# Editing a minibinder against a Rhodobacterales sulfurtransferase

The starting design was an 85-residue minibinder that sat against a sulfurtransferase from Rhodobacterales, mainly through its third and fourth helices and the loop between them. All structures and binding effects here were computed, and experiments would be needed to confirm them.

Target sequence: MVSFTEISCAQLFKQIGLQDTPQILDVRLDEDFETDAFLIPSSYRLPYTEVEKSLDHIQSSKVIVVCHEGLKLSHGVAAQLRSNMIDACALSGGFVEWRNQDLPVISASQLPRKQYRNGLWVTRHRPKIDRIACPWLVRRFVDRRARFLYVPPAHVLDVAARFEAISFDIHGGEFFDQDPFSSFDMLLDKIGLKHPALTKMAGVIRATDSGRLQDAPEAAGLLAFSVGLSKLHRSDTAQMEAGLNLYDALYLWARDGLKETHGWPHE

Starting design: GDDDDDEDDEDDEDDEDDVKFFMKLLDEILDEIKAKNESKGGDSDTDRLFDMIEFAFKILEDAKDGDYNADNIKDLLEVLQEMIS

In silico complex, binder last:
Amino acid sequence: MVSFTEISCAQLFKQIGLQDTPQILDVRLDEDFETDAFLIPSSYRLPYTEVEKSLDHIQSSKVIVVCHEGLKLSHGVAAQLRSNMIDACALSGGFVEWRNQDLPVISASQLPRKQYRNGLWVTRHRPKIDRIACPWLVRRFVDRRARFLYVPPAHVLDVAARFEAISFDIHGGEFFDQDPFSSFDMLLDKIGLKHPALTKMAGVIRATDSGRLQDAPEAAGLLAFSVGLSKLHRSDTAQMEAGLNLYDALYLWARDGLKETHGWPHE
Amino acid sequence: GDDDDDEDDEDDEDDEDDVKFFMKLLDEILDEIKAKNESKGGDSDTDRLFDMIEFAFKILEDAKDGDYNADNIKDLLEVLQEMIS
């Protein structure tokens, strides 16, 4: 049941990974955060003492406030946000309850801090599979406002250094495919994100990216749509933005749709 | 009608024109920064902007070989412009 001032872990988990995921603020005291330096996916670390001076930067949208146990601190911050006309509520039971339910987390330390809010990423131009799937993962589970640049391979690492961006799917960079693993696999592993739907998706992405289409029935479909998207969009960024809906659908299929295969041939 | 054989590289020519346009725009921005640097003396923020603009020229020079498209270049320049302002 949704309350006006609280949301349960189960309710929030269903909203994570979707285009309309709420803004999640982790306001734990440093002492509490340091005992378990992980984040709920899509959340941004904003210590309690910094909330008031950051109000102008918090979007006018649905906000979920997370503290350690979901008691007075998160409710106080949520009330402060509501008094500033922001639709906000607290996570019931806080981060402790999220962990008690064994729900997915991401490492707070495996990426530079700015890559969790308004970060810049760079990769090789002319994407098709991984270079769209990885941006989708970042946008839906790490940083909802992440931005992506597509440049020739020879310039990826130089752009990363000069623009303070993180490179991906480039040899010599942080997150690149290492047979049999895709760059998507490497990014999931790096941030410590263990999510059954993402594991299922990763298999489809890996099969598609490697050209081993027989490894997953869905890979041929993903390939066909990915090629089509590359033909529809001259801008690689526009292709990536359009491709987010494709990966949203694949995610929902992997999360909720596996049981929809009714009416197949009987034994 | 046999219109299939007219062949020409009109799309390729448009890409090259876009790169030339962006090269000219960066050159004008560079001149503007040079003029400000001479009148104010140098500082570290101006030197960084100088370096980034010269790096953008290197990327555009490589784009003359047909590896870049105009929209990807536009995205890069937009981020650069935000960093300058």

On binder helix 3, F55 lay across target D158, V159, R162 and F163, while I59 and D62 met target H155. Binder M52, L76, V79 and M83 also gathered around target F163. In the binder's loop, Y68 rested against target H125 and P152. Binder N69, N72 and D75 hydrogen-bonded along the target stretch from R234 to T237, and binder D15 and E82 formed salt bridges with target R234 and R147, respectively.

## 1. L76→Q

Following L76→Q, predicted binding was severely impaired relative to the starting design, the first incumbent. The helix 4 leucine had rested on target F163, and the mutant could not be placed reliably. A polar amide was probably a poor partner for that aromatic ring. The edit was dropped.

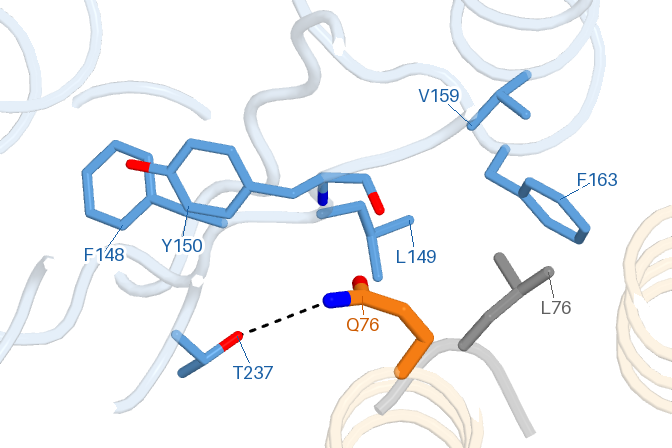
L76→Q, with the old side chain gray, the new one orange, and target residues including L149, V159 and F163 blue. These views use one predicted model apiece and draw its polar contacts as dashes; the text counts only contacts that most of the models share.

## 2. D67→H and D75→L

With D67→H and D75→L, modelled binding suffered, and the incumbent stayed. Binder D67 had made a backbone hydrogen bond to target H125, whereas H67 found no lasting partner. On helix 4, L75 traded a hydrogen bond to target T237 for packing against target R147 and L149. The new packing may not have repaid the lost polar contacts, though neither edit was tested alone.

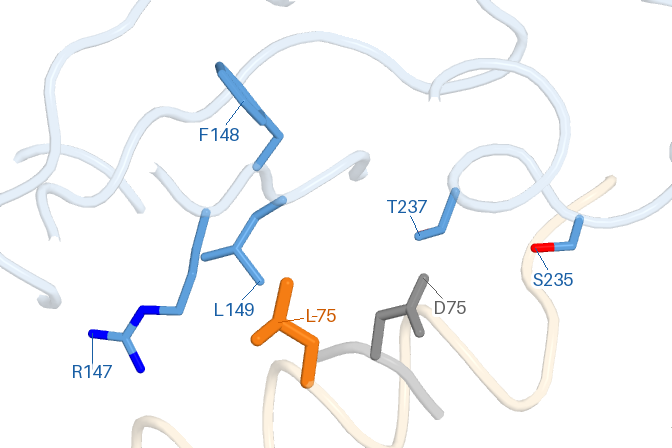
D75→L beside target R147, L149 and T237.

## 3. D62→E and D75→F

The complex bearing D62→E and D75→F was predicted to be far looser than the incumbent's. The aspartates had hydrogen-bonded to target H155 and T237, respectively, and no dependable pose emerged without them. Either the longer acid or the bulky ring could have spoiled the fit. Both were discarded.

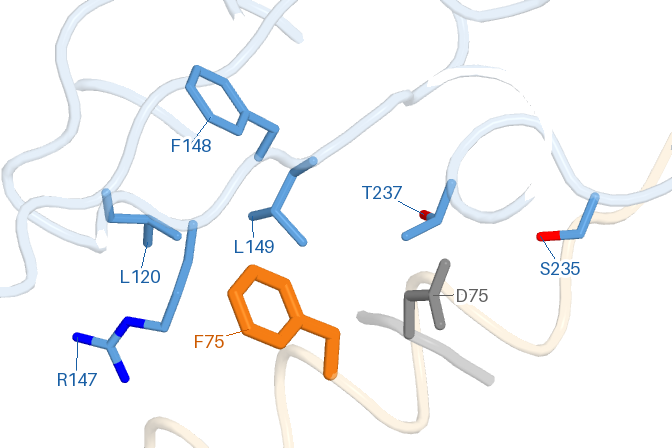
D75→F among target L120, R147, L149 and T237.

## 4. F55→R and Y68→T

For the F55→R and Y68→T mutant, computed binding was much worse, and the pair was rejected. It removed the rings lying on the target's D158–F163 segment and on target H125 and P152, leaving the binder's placement uncertain. Lost packing was a plausible cause, as was putting a positive charge near target R162.

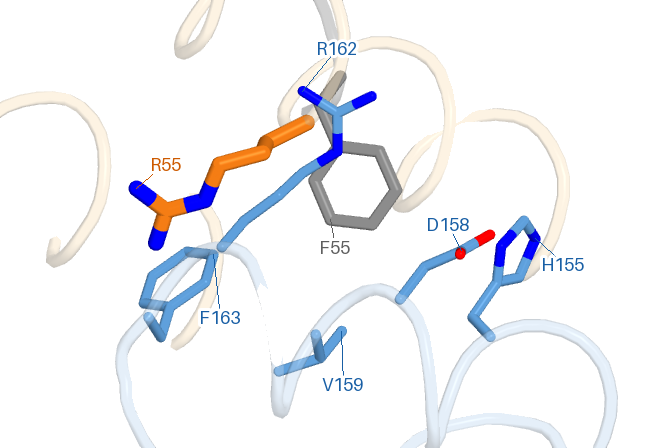
F55→R laid onto the earlier design's pose, near target D158, V159, R162 and F163.

## 5. D51→S

The binder was modified by D51→S, and its predicted affinity held steady. The helix 3 aspartate had only grazed target R162, while serine hydrogen-bonded to it. That bond brought no evident gain, perhaps because water competes for such partners at an interface's rim. The incumbent kept D51.

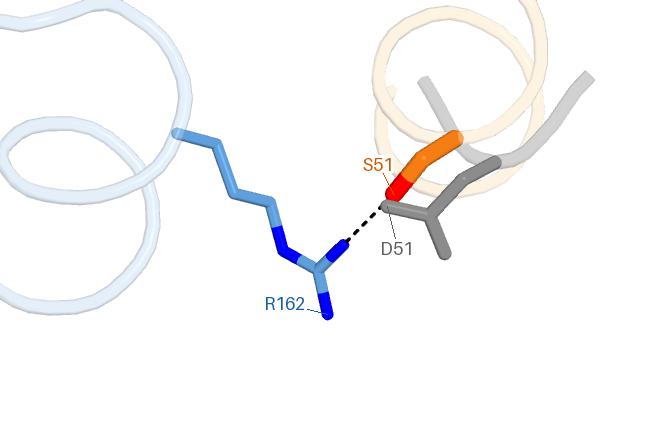
D51→S next to target R162.

## 6. L76→N

After L76→N, the modelled complex showed impaired binding, so leucine stayed. Asparagine gave up target F163, touching target L149 and hydrogen-bonding to the backbone of target Y150 instead. Among other shifts, binder D75 lost its bond to target T237. Together with the glutamine result, this suggested that position 76 needed a nonpolar side chain.

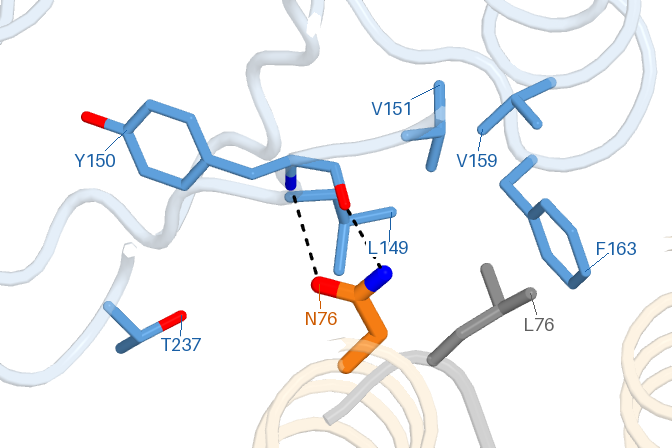
L76→N with target L149, Y150 and F163.

## 7. D15→A and I59→A

As for D15→A and I59→A, predicted binding suffered heavily, and neither was kept. Binder D15 had paired with target R234, and I59 had leaned on target H155. The mutant had no trustworthy pose, but trimming to alanine would be expected to remove both the charge pairing and much of the packing.

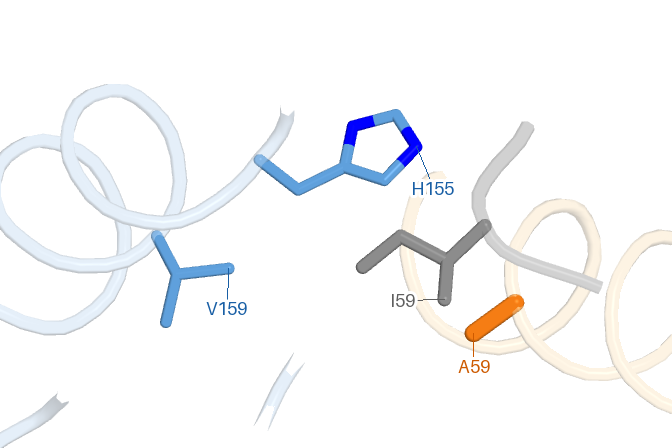
I59→A facing target H155 and V159.

## 8. Y68→N

The Y68→N complex was computed to be looser than the incumbent's, and the edit was set aside. In the binder's loop, asparagine still touched target P152 but replaced packing on target H125 with a hydrogen bond. The small amide apparently could not substitute for a broad ring against histidine and proline.

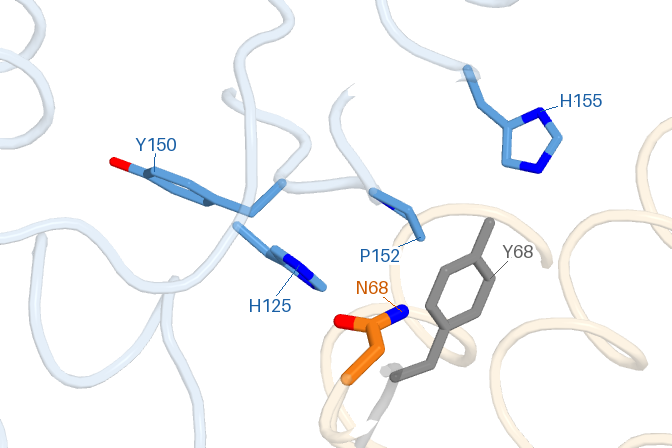
Y68→N near target H125, Y150 and P152.

## 9. D15→G

For the D15→G mutant, predicted binding was about the same, and the incumbent stood. Glycine in helix 2 lost the salt bridge to target R234 and formed nothing lasting in its place. The bridge therefore seemed dispensable, pointing to I59→A as the likelier source of the loss in mutant 7.

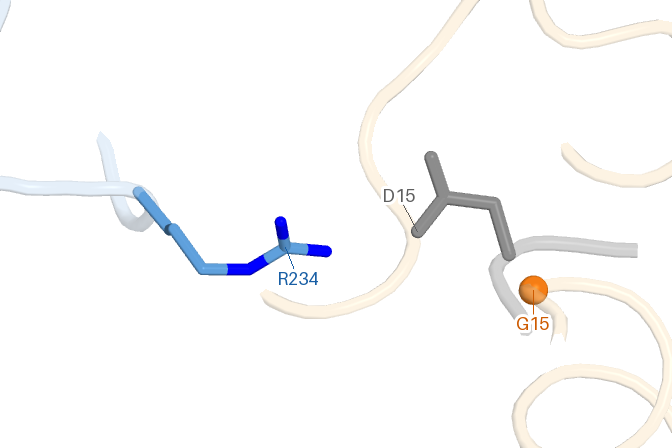
D15→G opposite target R234.

## 10. D51→W and D75→F

With D51→W and D75→F in place, expected affinity fell sharply, and both were dropped. Large rings replaced acids that had brushed target R162 and bonded to target T237, and no convincing pose resulted. Every mutant lacking binder D75 had now fared worse, although each carried another edit.

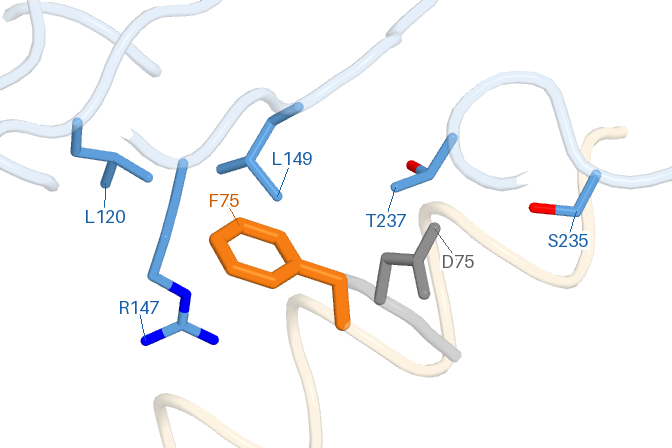
D75→F laid onto the earlier design's pose, beside target R147, L149 and T237.

## 11. D15→L and D67→E

Following D15→L and D67→E, modelled binding was essentially unchanged, and neither was adopted. Binder L15 lost the bridge to target R234, and E67 only skimmed target H125, where D67 had made a backbone hydrogen bond. Neither contact looked essential, which hinted that D75→L had been the costlier edit in mutant 2.

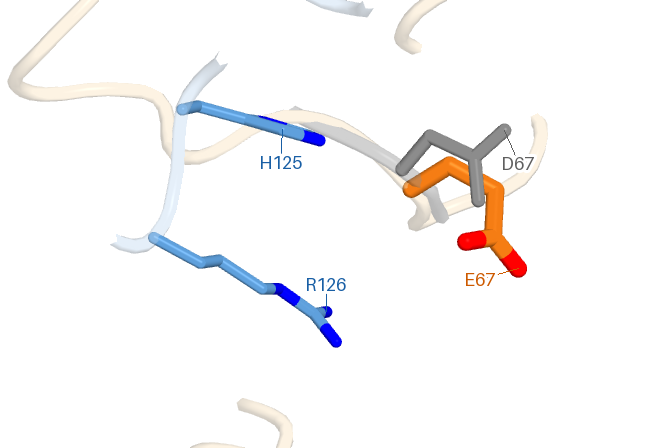
D67→E alongside target H125 and R126.

## 12. N72→F

In the case of N72→F, computed binding suffered, and asparagine was retained. From helix 4, it had nestled against target D236 and hydrogen-bonded to both its backbone and its side chain. Phenylalanine cannot make those bonds, a likely explanation, although the mutant's pose was too uncertain to confirm it.

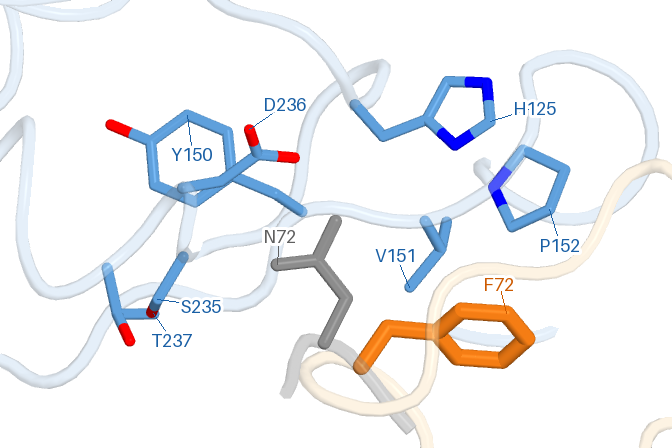
N72→F amid target Y150, S235, D236 and T237.

## 13. M52→Q and F55→Y

The complex carrying M52→Q and F55→Y was predicted to be tighter, and this mutant became the incumbent. On helix 3, Q52 kept methionine's contact with target F163 and added a hydrogen bond to the backbone of target R162. Y55 hydrogen-bonded to target H155 and D158, and its packing shifted from target F163 toward H155.

Binder L76 also reached target L149, while V79 and M83 slipped off target F163. The added polar contacts may have helped, but the gain could not be assigned to either edit.

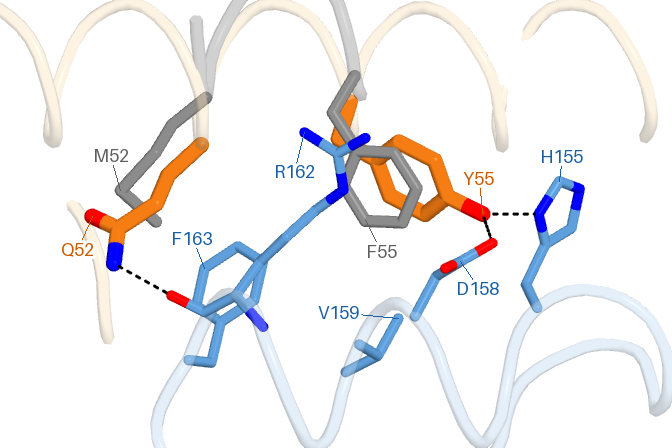
F55→Y and M52→Q against target H155, D158, R162 and F163.

## 14. N69→Y and E78→W

For the N69→Y and E78→W mutant, modelled binding was far worse than the new incumbent's, and the pair was discarded. In the loop, Y69 lay against target R234 but lost asparagine's hydrogen bond to its backbone. On helix 4, E78 had scarcely reached target R147, and W78 held no stable contact. The lost bond or an unpartnered tryptophan could have been responsible.

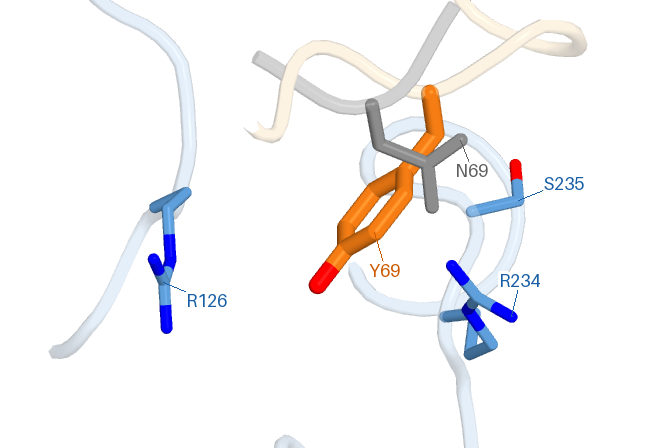
N69→Y beside target R126, R234 and S235.

## 15. K58→Q and V79→E

When the binder took K58→Q and V79→E, predicted affinity fell steeply, so the incumbent remained. K58 had rested on target H155 and V79 on target L120, and the mutant found no reliable placement. Pressing a carboxylate against leucine was a plausible penalty, though K58→Q may have contributed.

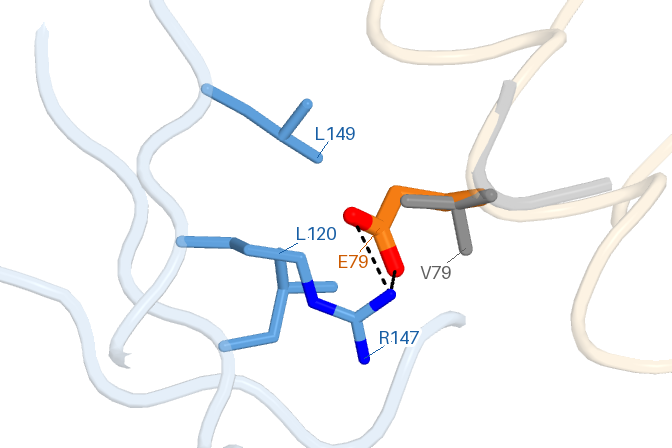
V79→E near target L120, R147 and L149.

## 16. Y68→Q

After Y68→Q, computed binding was greatly impaired, and tyrosine stayed. In the incumbent, it covered target H125, V151 and P152 and hydrogen-bonded to the backbone of target Y150. Glutamine retained only P152, and new packing between binder N72 and target Y150 did not compensate. As with asparagine, an amide seemed unable to fill the ring's place.

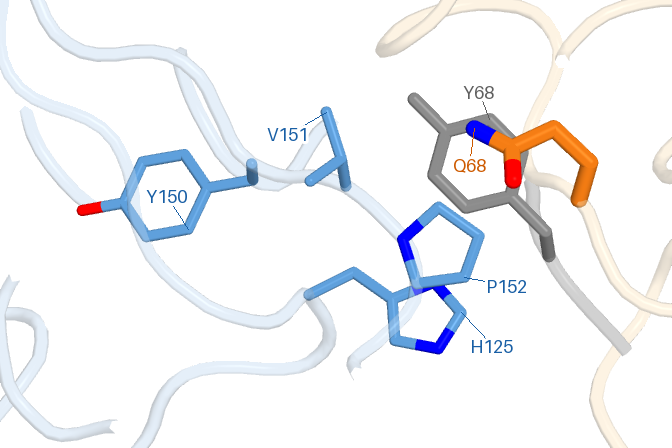
Y68→Q with target H125, Y150, V151 and P152.

## 17. Y55→I

With Y55→I, predicted binding improved greatly, and the mutant became the incumbent. Isoleucine gave up the hydrogen bonds to target H155 and D158 but still packed against both, and against target V159 and R162. Meanwhile R162 gained a backbone hydrogen bond from binder D51, packing from Q52 and a salt bridge with E54. The compact nonpolar side chain may have let helix 3 settle more snugly around that arginine.

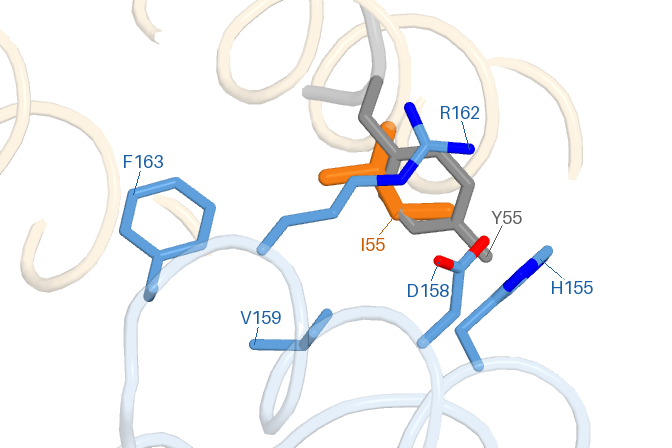
Y55→I against target H155, D158, V159 and R162.

## The final design and what the target wants

The best design overall carried M52→Q and F55→I, the latter reached by way of tyrosine. It was predicted to bind far better than the start, with a confidently modelled interface.

Final design: GDDDDDEDDEDDEDDEDDVKFFMKLLDEILDEIKAKNESKGGDSDTDRLFDQIEIAFKILEDAKDGDYNADNIKDLLEVLQEMIS

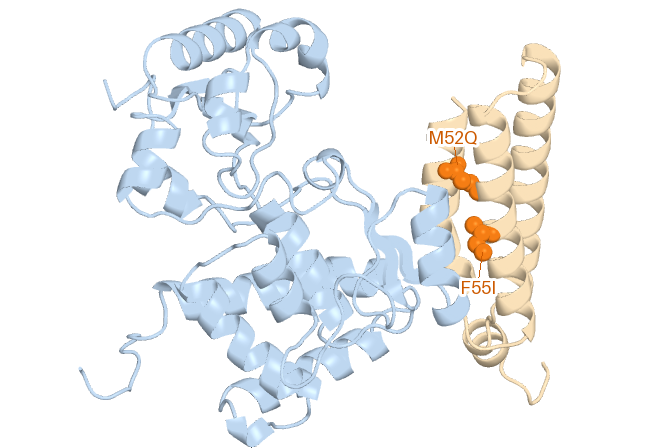
The whole final complex, with the target pale blue, the binder pale orange and side chains that differ from the start as orange spheres.

Along the target's H155–F163 helix, the predictions favored nonpolar packing bordered by polar contacts. At binder position 55, isoleucine beat tyrosine despite losing hydrogen bonds, while neighboring D51, Q52 and E54 engaged target R162. They also favored leucine at binder position 76 against target L149 and F163, tyrosine at 68 over target H125 and P152, and asparagine at 72 bonding to target D236.

Paired edits gave weaker support for keeping binder I59 and V79 nonpolar, and for keeping N69 and D75 as hydrogen-bond partners of target R234 and T237. Binder D15 appeared replaceable.

The predictions argued against amides at binder positions 68 and 76, against a bulky ring at 72 and, less certainly, against large hydrophobic groups at 69 and 75 or charges at 55 and 79. They favored preserving close packing over trading it for a new hydrogen bond.